# Tuning an antibody Fv against a ClTI-1-like trypsin inhibitor

The starting design is an antibody Fv set against an acidic, proline-rich stretch of a ClTI-1-like trypsin inhibitor from Galeoidea. The target sequence may be just one domain of that protein.

Target: MGTVRTAPNYSSDEEPDCDDFPDLPVCPMFTKRVCGTDGMTYINRCNLCLYNWLNSAKVKIRYNGFCTKTRGEDEFY

Starting design: VH: DVQLVESGGGLVQPGGSRKLSCSASGFTNNLVTMHWVRQAPEKGLEWVAYISGSGKKKYYADTVKGRFTISRDDPKNTLFLQMTSLRSEDTAMYYCVRMGQTLTGELKVFWGQGTTLTVSS VL: DIVMTQATSSVPVTPGESVSISCRSSKSVLHEYYGIRLYWFLQRPGQSPQLLIYRASNRASGVPDRFSGSGSGTAFTLTISRLEAEDVGVYYCMQSLEFPYTFGAGTKLELK

Structure prediction before any mutation:
């Protein structure tokens, strides 16, 4: 009998540190993807901060890279 | 309408302390940088202090580092400058400055009218 | 610190003439992603400063088109074409590339 496995929900989600981008809503156009706690992939940390700015949201960084998990990248606890 | 109003200046003895305030009104967002800029009598502008939108990042001119502390109270739309160990060279008009960009990338910079601090025996 | 130099402290002017004000920085004020971190402010007699130009060449809202900014790297110019009497005051350049932010010493335009 197998167990249902899901991605861990980390309580240590990283604050995006949006003060690094004092020119918001203008963002730099480099690519360094982050996965937000809202399940969305952002092109870089500034664009996550822009989303928060525009929507009065509090999205944090769950992890670096694309949000989508692949079968080979799942980890079990 | 948009307004920045400084207060708390006046006469102070050398070695004394003073807290300047800047009240902001008419602004629709708080994710902007705030600054203190001073101008000594008959002199140019000197940037004094910077505080980030979240209040986490603060920077100071070398001439005031260790003596001045910038802070903000966003619920009250107020900026502060706590000054200690005041010297005669701190005598100046102190301006509150708000810098931010619009969604189209246009820079908006607002200056208050200033408050005068005089450090003298 | 980045030193901002305005070599000319005062320029006597006559309405209708064109005037240029120079500013040099001790190092480049170009940000890789945000562009040139160079600003021009005007302080008219008895008033607070006001923004004229940002990013070296962009006019702030409400600034007449007789004001223009140019330059790159370490050398910058503010040009006022067909100067008007209300354009007198002290002009400051400022950089925001690095802390501490620094101003030039100012260039005063005054009527002859």
């Amino acid at each position: 009998m197998g167990t249902v496995r899901t991605a861990p929900n980390y309580s240590s989600d990283e604050e995006p540190d949006c003060d690094d981008f004092p020119d918001l809503p203008v963002c730099p156009m480099f690519t360094k993807r982050v996965c937000g706690t809202d399940g969305m992939t952002y092109i870089n940390r500034c664009n996550l901060c822009l989303y928060n700015w525009l929507n009065s949201a509090k999205v944090k960084i769950r992890y670096n890279g694309f949000c989508t998990k692949t079968r080979g990248e799942d980890e079990f606890y | 309408d948009v307004q920045l109003v400084e207060s708390g200046g006046g006469l102070v003895q050398p070695g004394g302390s003073r807290k300047l305030s800047c009240s902001a009104s008419g602004f629709t967002n708080n994710l902007v940088t705030m600054h203190w800029v001073r101008q000594a009598p008959e002199k140019g502008l000197e940037w004094v202090a910077y505080i980030s939108g979240s209040g986490k990042k603060k920077y100071y001119a070398d001439t005031v580092k260790g003596r001045f502390t910038i802070s903000r109270d966003d619920p009250k739309n107020t900026l502060f400058l706590q000054m200690t160990s005041l010297r005669s060279e701190d005598t100046a008009m102190y301006y509150c400055v708000r810098m931010g960009q619009t969604l189209t990338g246009e820079l908006k910079v607002f200056w208050g009218q200033g408050t005068t601090l005089t450090v003298s025996s | 610190d980045i030193v901002m130099t305005q070599a000319t402290s005062s320029v006597p002017v006559t309405p209708g003439e064109s005037v240029s004000i120079s500013c040099r920085s001790s190092k480049s004020v170009l940000h890789e992603y945000y562009g040139i971190r160079l600003y021009w402010f005007l302080q008219r007699p008895g008033q607070s400063p006001q923004l004229l130009i940002y990013r070296a060449s962009n006019r702030a809202s409400g600034v007449p088109d007789r004001f223009s900014g140019s330059g790159s790297g370490t050398a910058f110019t503010l040009t006022i074409s067909r100067l008007e009497a209300e354009d007198v005051g002290v002009y400051y350049c400022m950089q925001s590339l690095e802390f501490p932010y620094t101003f030039g010493a100012g260039t005063k335009l005054e009527l002859k």

Numbering is sequential along each chain, and antibody residues are marked VH or VL. In CDR-H2, VH S52, S54 and K57 gather around target D19. VH Q101 and VL R37 make polar contacts with target D23, while VL Y33 and Y34 cover target P28. VH L31 and L103 lean on the target helix that carries W53.

All structures and binding changes here come from computation, with nothing measured at the bench. Each round mutates the best design so far, called the reference, and is compared with it.

## Round 1: VL R37Y

VL R37, in CDR-L1, forms a salt bridge with target D23. What happens with tyrosine in its place?

Prediction: Affinity decreases, and the starting design remains the reference. The variant cannot be placed reliably, so its contacts are unknown. Tyrosine can donate a hydrogen bond, but the aspartate probably favors a positively charged partner.

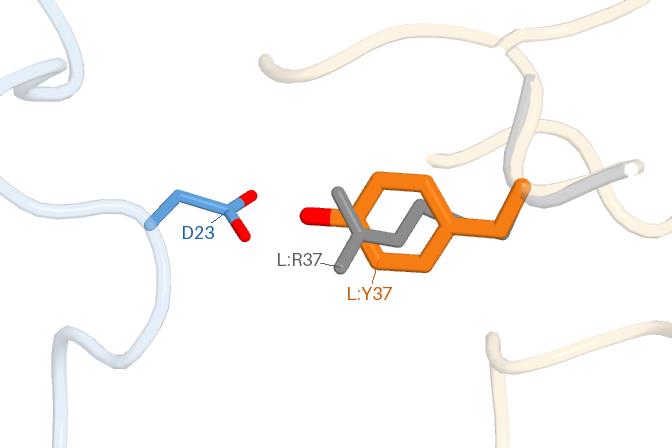
VL R37Y near target D23, overlaid on the reference pose, with the old side chain gray, the new one orange and target residues blue. In every panel, a dashed line is a polar contact in that particular model; the text follows the consensus of the predictions, so the two can differ.

## Round 2: VL Y33F and VL R37W

In CDR-L1, VL Y33 rests against target P28 and F30, and VL R37 pairs with target D23. How do phenylalanine and tryptophan fare here?

Prediction: The pair lowers affinity and is dropped. No dependable binding arrangement emerges. Losing the arginine's charge could be enough, as in round 1, so the effect of removing the tyrosine hydroxyl stays unknown.

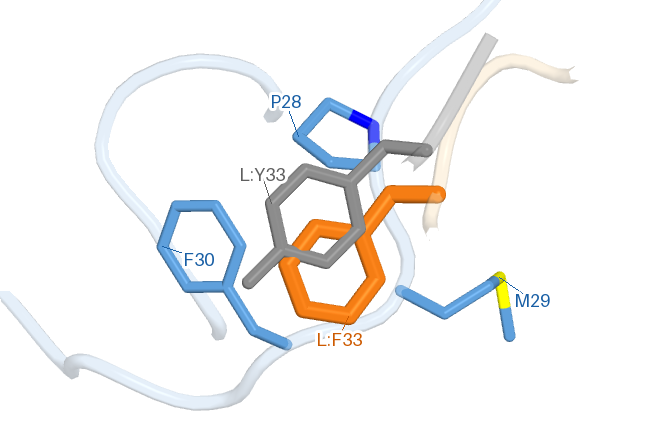
VL Y33F beside target P28, M29 and F30.

## Round 3: VH N29K

VH N29, in CDR-H1, only grazes target W53. What does a longer, charged lysine do?

Prediction: Affinity is essentially unchanged, and asparagine stays. The lysine lies along target W53 and hydrogen-bonds to its backbone. Those contacts may merely repay the cost of holding a flexible side chain still.

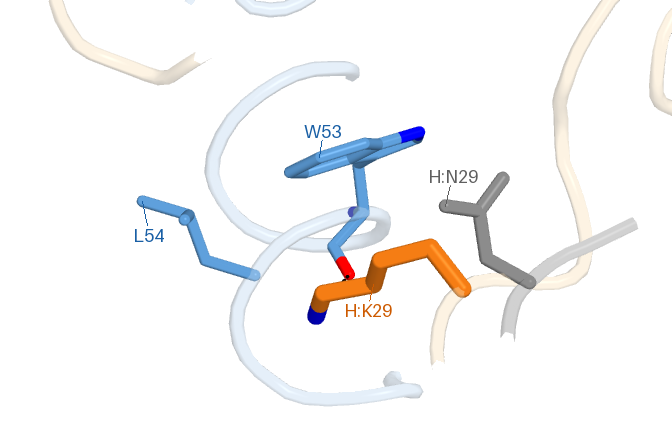
VH N29K with target W53 and L54.

## Round 4: VH S52I and VH G105R

VH S52, in CDR-H2, sits against target D19 and hydrogen-bonds to it. VH G105, in CDR-H3, brushes target V26. What follows when both grow larger?

Prediction: Affinity falls, so neither mutation is kept. The variant's position on the target is uncertain. Isoleucine has no hydroxyl to offer the aspartate, and arginine could crowd or stiffen CDR-H3; either might be responsible.

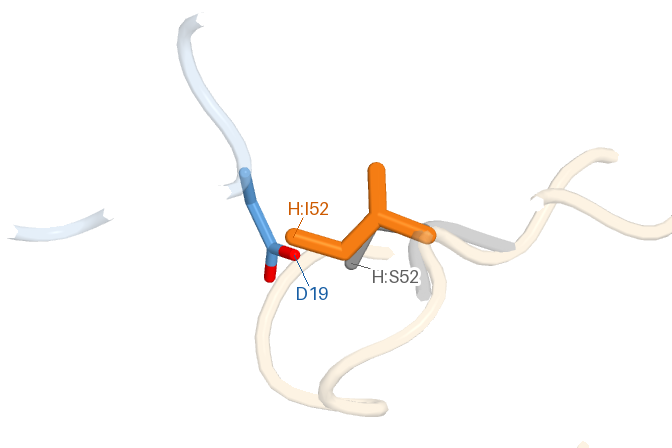
VH S52I near target D19, overlaid on the reference pose.

## Round 5: VH Y50L and VH K57L

In CDR-H2, VH Y50 lightly touches target P22. VH K57 lies against target D19 and forms salt bridges with target D17 and D20. How does leucine serve at both positions?

Prediction: Affinity decreases and the reference stands. There is no trustworthy pose to inspect. Removing a positive charge from this acidic patch is a plausible cause, though the lost tyrosine may also matter.

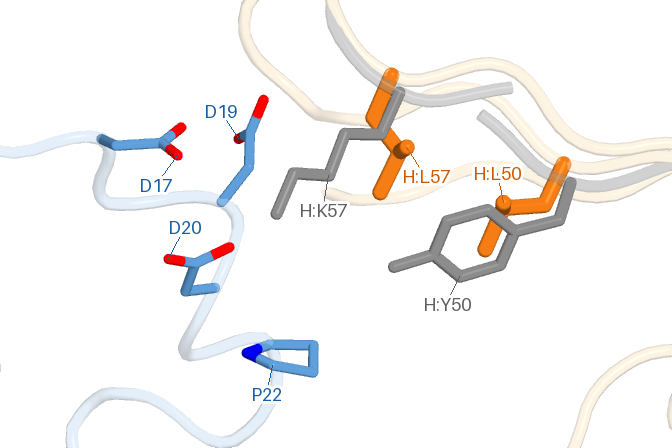
VH K57L and Y50L with target D17, D19, D20 and P22, overlaid on the reference pose.

## Round 6: VH Y50I and VL Y33L

VH Y50 skims target P22, while VL Y33 meets target P28 and F30. What is the effect of trading both rings for branched aliphatic side chains?

Prediction: This pair reduces affinity and is set aside, again without a reliable pose. Aromatic faces often stack well against proline, which may explain the loss, but the two mutations cannot be judged separately.

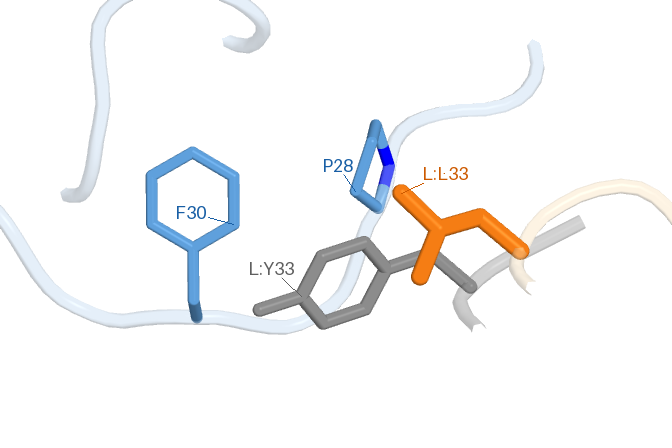
VL Y33L beside target P28 and F30.

## Round 7: VH S54Y

VH S54, in CDR-H2, hydrogen-bonds to target D19 through both its side chain and its backbone. What does a bulky tyrosine do here?

Prediction: Affinity increases greatly, and this variant becomes the reference. The tyrosine gives up the side-chain hydrogen bond, keeps the backbone one, and lies against target C18 and D19. The backbones of VH G55 and K56 now also bond to that aspartate. The ring probably adds buried surface while settling the loop around the carboxylate.

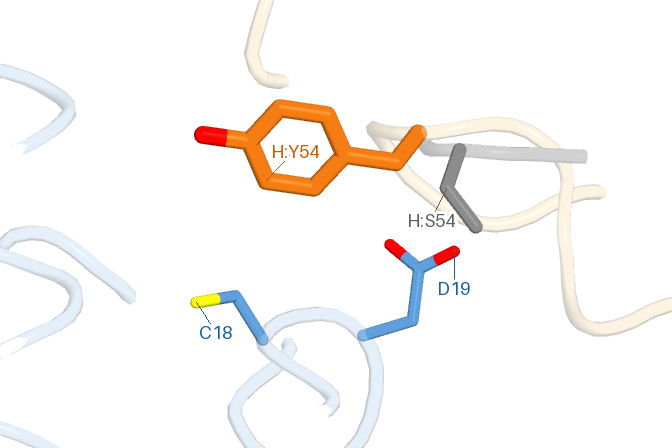
VH S54Y with target C18 and D19.

## Round 8: VH Q101Y

VH Q101, in CDR-H3, hydrogen-bonds to target D23 and rests against it and target V26. How does tyrosine compare?

Prediction: Affinity rises, and the reference now carries VH Y101 as well as Y54. The tyrosine contacts the same target residues without the hydrogen bond. Its ring may fit this partly nonpolar surface better than a flexible glutamine does.

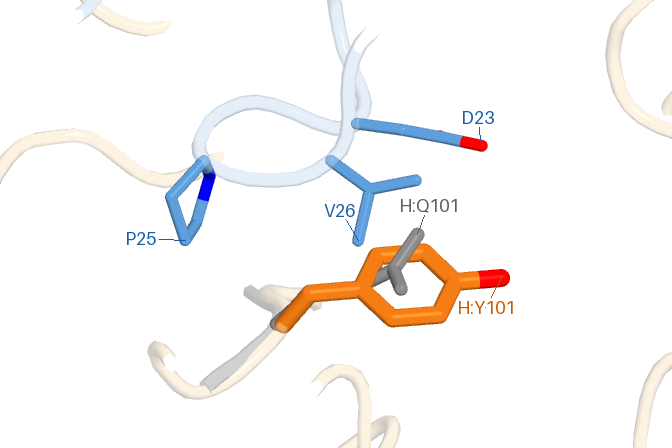
VH Q101Y with target D23, P25 and V26.

## Round 9: VH Y54I and VH Y101W

VH Y54 covers target C18 and D19 and bonds to the latter through its backbone. VH Y101 lies against target D23 and V26. What do isoleucine and tryptophan bring?

Prediction: A large decrease in affinity follows, and both tyrosines stay. The new residues keep the old contacts, and tryptophan even adds a hydrogen bond to target D23. However, VH G53 loses its backbone bond to target D19. The β-branched isoleucine may distort CDR-H2, although a poor tryptophan fit is also possible.

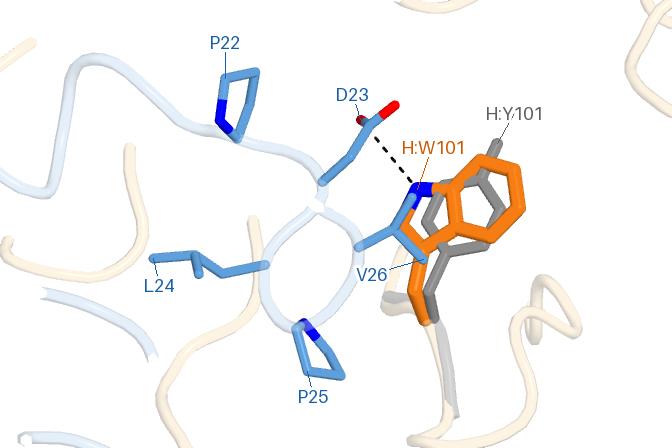
VH Y101W with target P22, D23, L24, P25 and V26.

## Round 10: VH Y54S and VH V109I

VH Y54, against target C18 and D19, returns to serine. VH V109, a CDR-H3 residue with no lasting target contact, becomes isoleucine. Where does this leave binding?

Prediction: Affinity drops sharply, and the variant is discarded. Serine regains its side-chain bond to target D19, but the backbones of VH G53, G55 and K56 all let go of that aspartate. VH I109 remains away from the target. Since this mirrors round 7, losing the tyrosine is the likely cause.

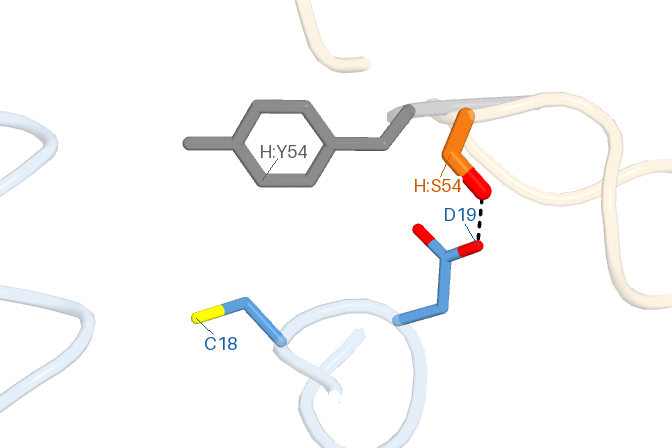
VH Y54S with target C18 and D19.

## Round 11: VH G53H and VL R55K

In the current reference, VH G53 in CDR-H2 makes a backbone hydrogen bond to target D19, and VL R55 in CDR-L2 forms a salt bridge with target D23. What happens with histidine and lysine?

Prediction: Affinity increases, and both mutations enter the reference. Histidine keeps the backbone bond, settles against target P22 and hydrogen-bonds to the backbone of target L24. The lysine makes no persistent target contact. Elsewhere, VH L31 gains contact with target L24 and P25, and VL Y34 with target P22, while VH N29 loses a hydrogen bond to target W53.

A closer fit along the target loop may outweigh the lost salt bridge, but neither mutation is tested alone.

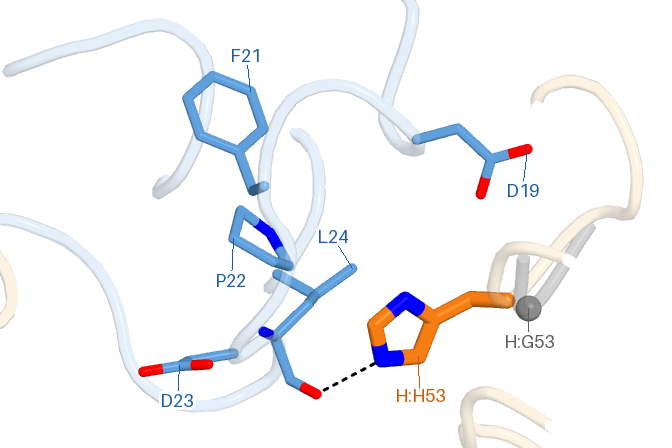
VH G53H with target D19, F21, P22, D23 and L24.

## Round 12: VH Y54I and VH Y101W

VH Y54 still meets target C18 and D19, and VH Y101 target D23 and V26. How does the pair from round 9 behave now that VH H53 and VL K55 are present?

Prediction: Affinity decreases, and the reference is retained. Local contacts again survive, with tryptophan adding its bond to target D23. Yet VH H53 loses its hold on target D19, P22 and L24. Position 53 suffers in both backgrounds, suggesting that this pair unsettles CDR-H2.

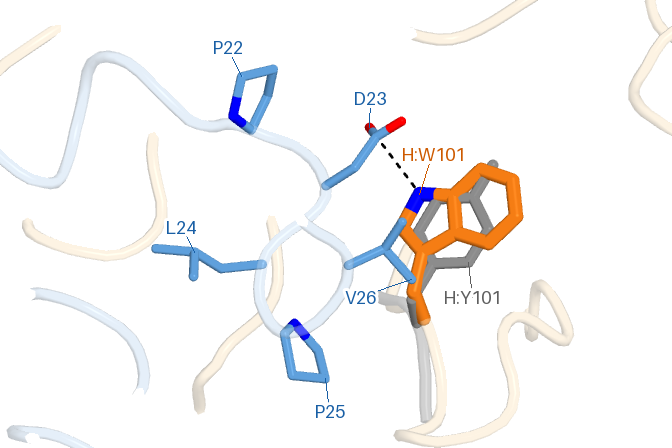
VH Y101W alongside target P22, D23, L24, P25 and V26.

## Round 13: VH K56Y

VH K56, in CDR-H2, touches target D19 and hydrogen-bonds to it through the backbone. What does tyrosine change?

Prediction: Affinity holds about level, so lysine stays. Tyrosine preserves both interactions. This position seems to work mainly through its backbone, which would explain why the charge is dispensable.

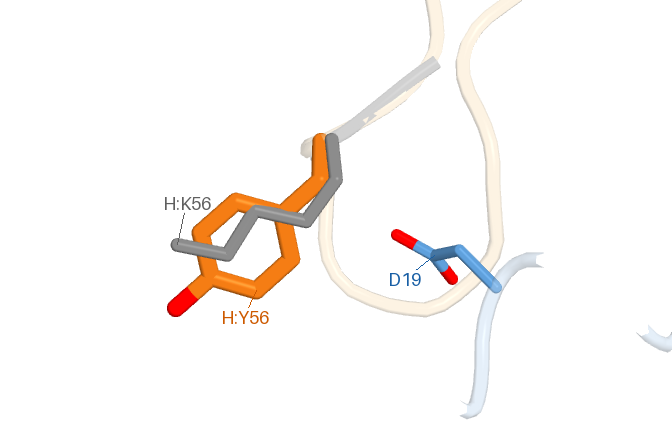
VH K56Y with target D19.

## Round 14: VH Y101G and VH L103F

In CDR-H3, VH Y101 contacts target D23 and V26, and VH L103 contacts target P25 and L54. What results from shrinking the first and enlarging the second?

Prediction: The combination lowers affinity and is not carried forward. Phenylalanine keeps the leucine's contacts and also reaches target L50 and W53, but glycine only grazes target L24 and P25. VH H53 now touches target L24 without bonding to its backbone. Losing the tyrosine ring may cost more than phenylalanine adds, though their separate effects are unknown.

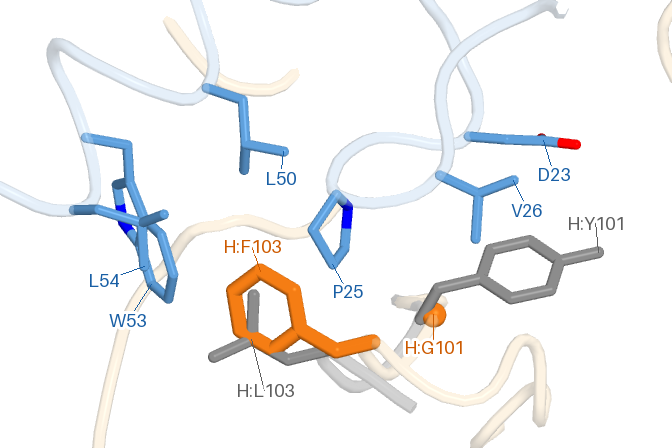
VH L103F and Y101G with target D23, P25, V26, L50, W53 and L54.

## Round 15: VH S52V

VH S52 sits against target D19 and hydrogen-bonds to it. How does valine, small but nonpolar, fare?

Prediction: Affinity decreases, and serine is kept. Valine touches target D19 and P22 but cannot make the hydrogen bond. VH H53 shifts its bonding from the backbone of target L24 to those of target F21 and P22. VH T33 gains contact with target P22, while VL Y34 loses it and VH K57 no longer rests against target D20. The aspartate probably favors a small polar neighbor, which also fits round 4.

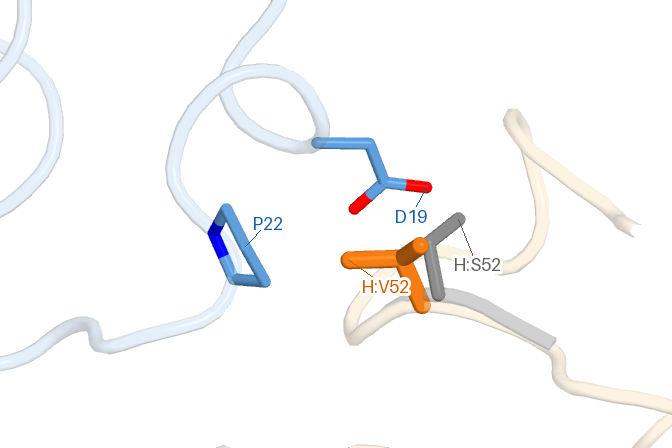
VH S52V with target D19 and P22.

## The final design

The best design comes from round 11 and carries VH G53H, S54Y and Q101Y with VL R55K. Its predicted affinity is far higher than the starting design's, and its interface is modelled with confidence.

Final design: VH: DVQLVESGGGLVQPGGSRKLSCSASGFTNNLVTMHWVRQAPEKGLEWVAYISHYGKKKYYADTVKGRFTISRDDPKNTLFLQMTSLRSEDTAMYYCVRMGYTLTGELKVFWGQGTTLTVSS VL: DIVMTQATSSVPVTPGESVSISCRSSKSVLHEYYGIRLYWFLQRPGQSPQLLIYKASNRASGVPDRFSGSGSGTAFTLTISRLEAEDVGVYYCMQSLEFPYTFGAGTKLELK

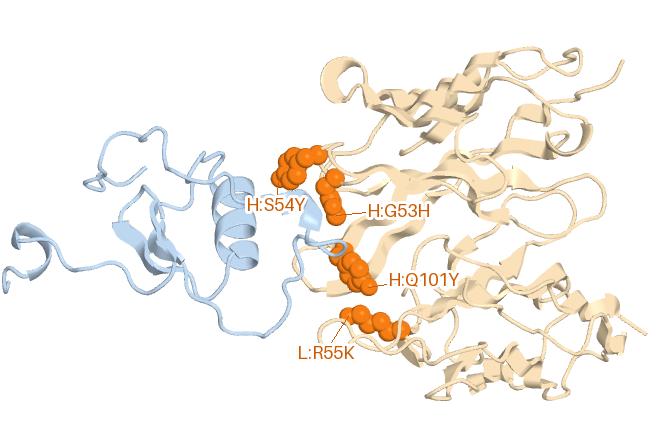
The whole final complex, with the target pale blue, the binder pale orange and side chains that differ from the start as orange spheres.

## What this target wants

Above all, the predictions favor a CDR-H2 that cradles target D19, using the hydroxyl of VH S52 and the backbone of VH residues 53 to 56. Tyrosine at VH 54 appears to support that arrangement. Histidine at VH 53, introduced together with VL K55, extends it toward target P22 and L24.

They also favor positive charge at VL 37 for target D23 and, less certainly, at VH 57 for target D20. Tyrosine suits VH 101, against target D23 and V26. VL Y33 and Y34 cover target P28, and VH L31 and L103 supply nonpolar contact with target P25, W53 and L54, though none of these antibody positions is tested alone.

The modelled results argue against nonpolar branched residues at VH 52, aromatics at VL 37, serine at VH 54, and VH I54 combined with W101. VH 29 and 56 tolerate the substitutions tried without benefiting. An added hydrogen bond is no guarantee of higher predicted affinity, especially when the grip on target D19 loosens.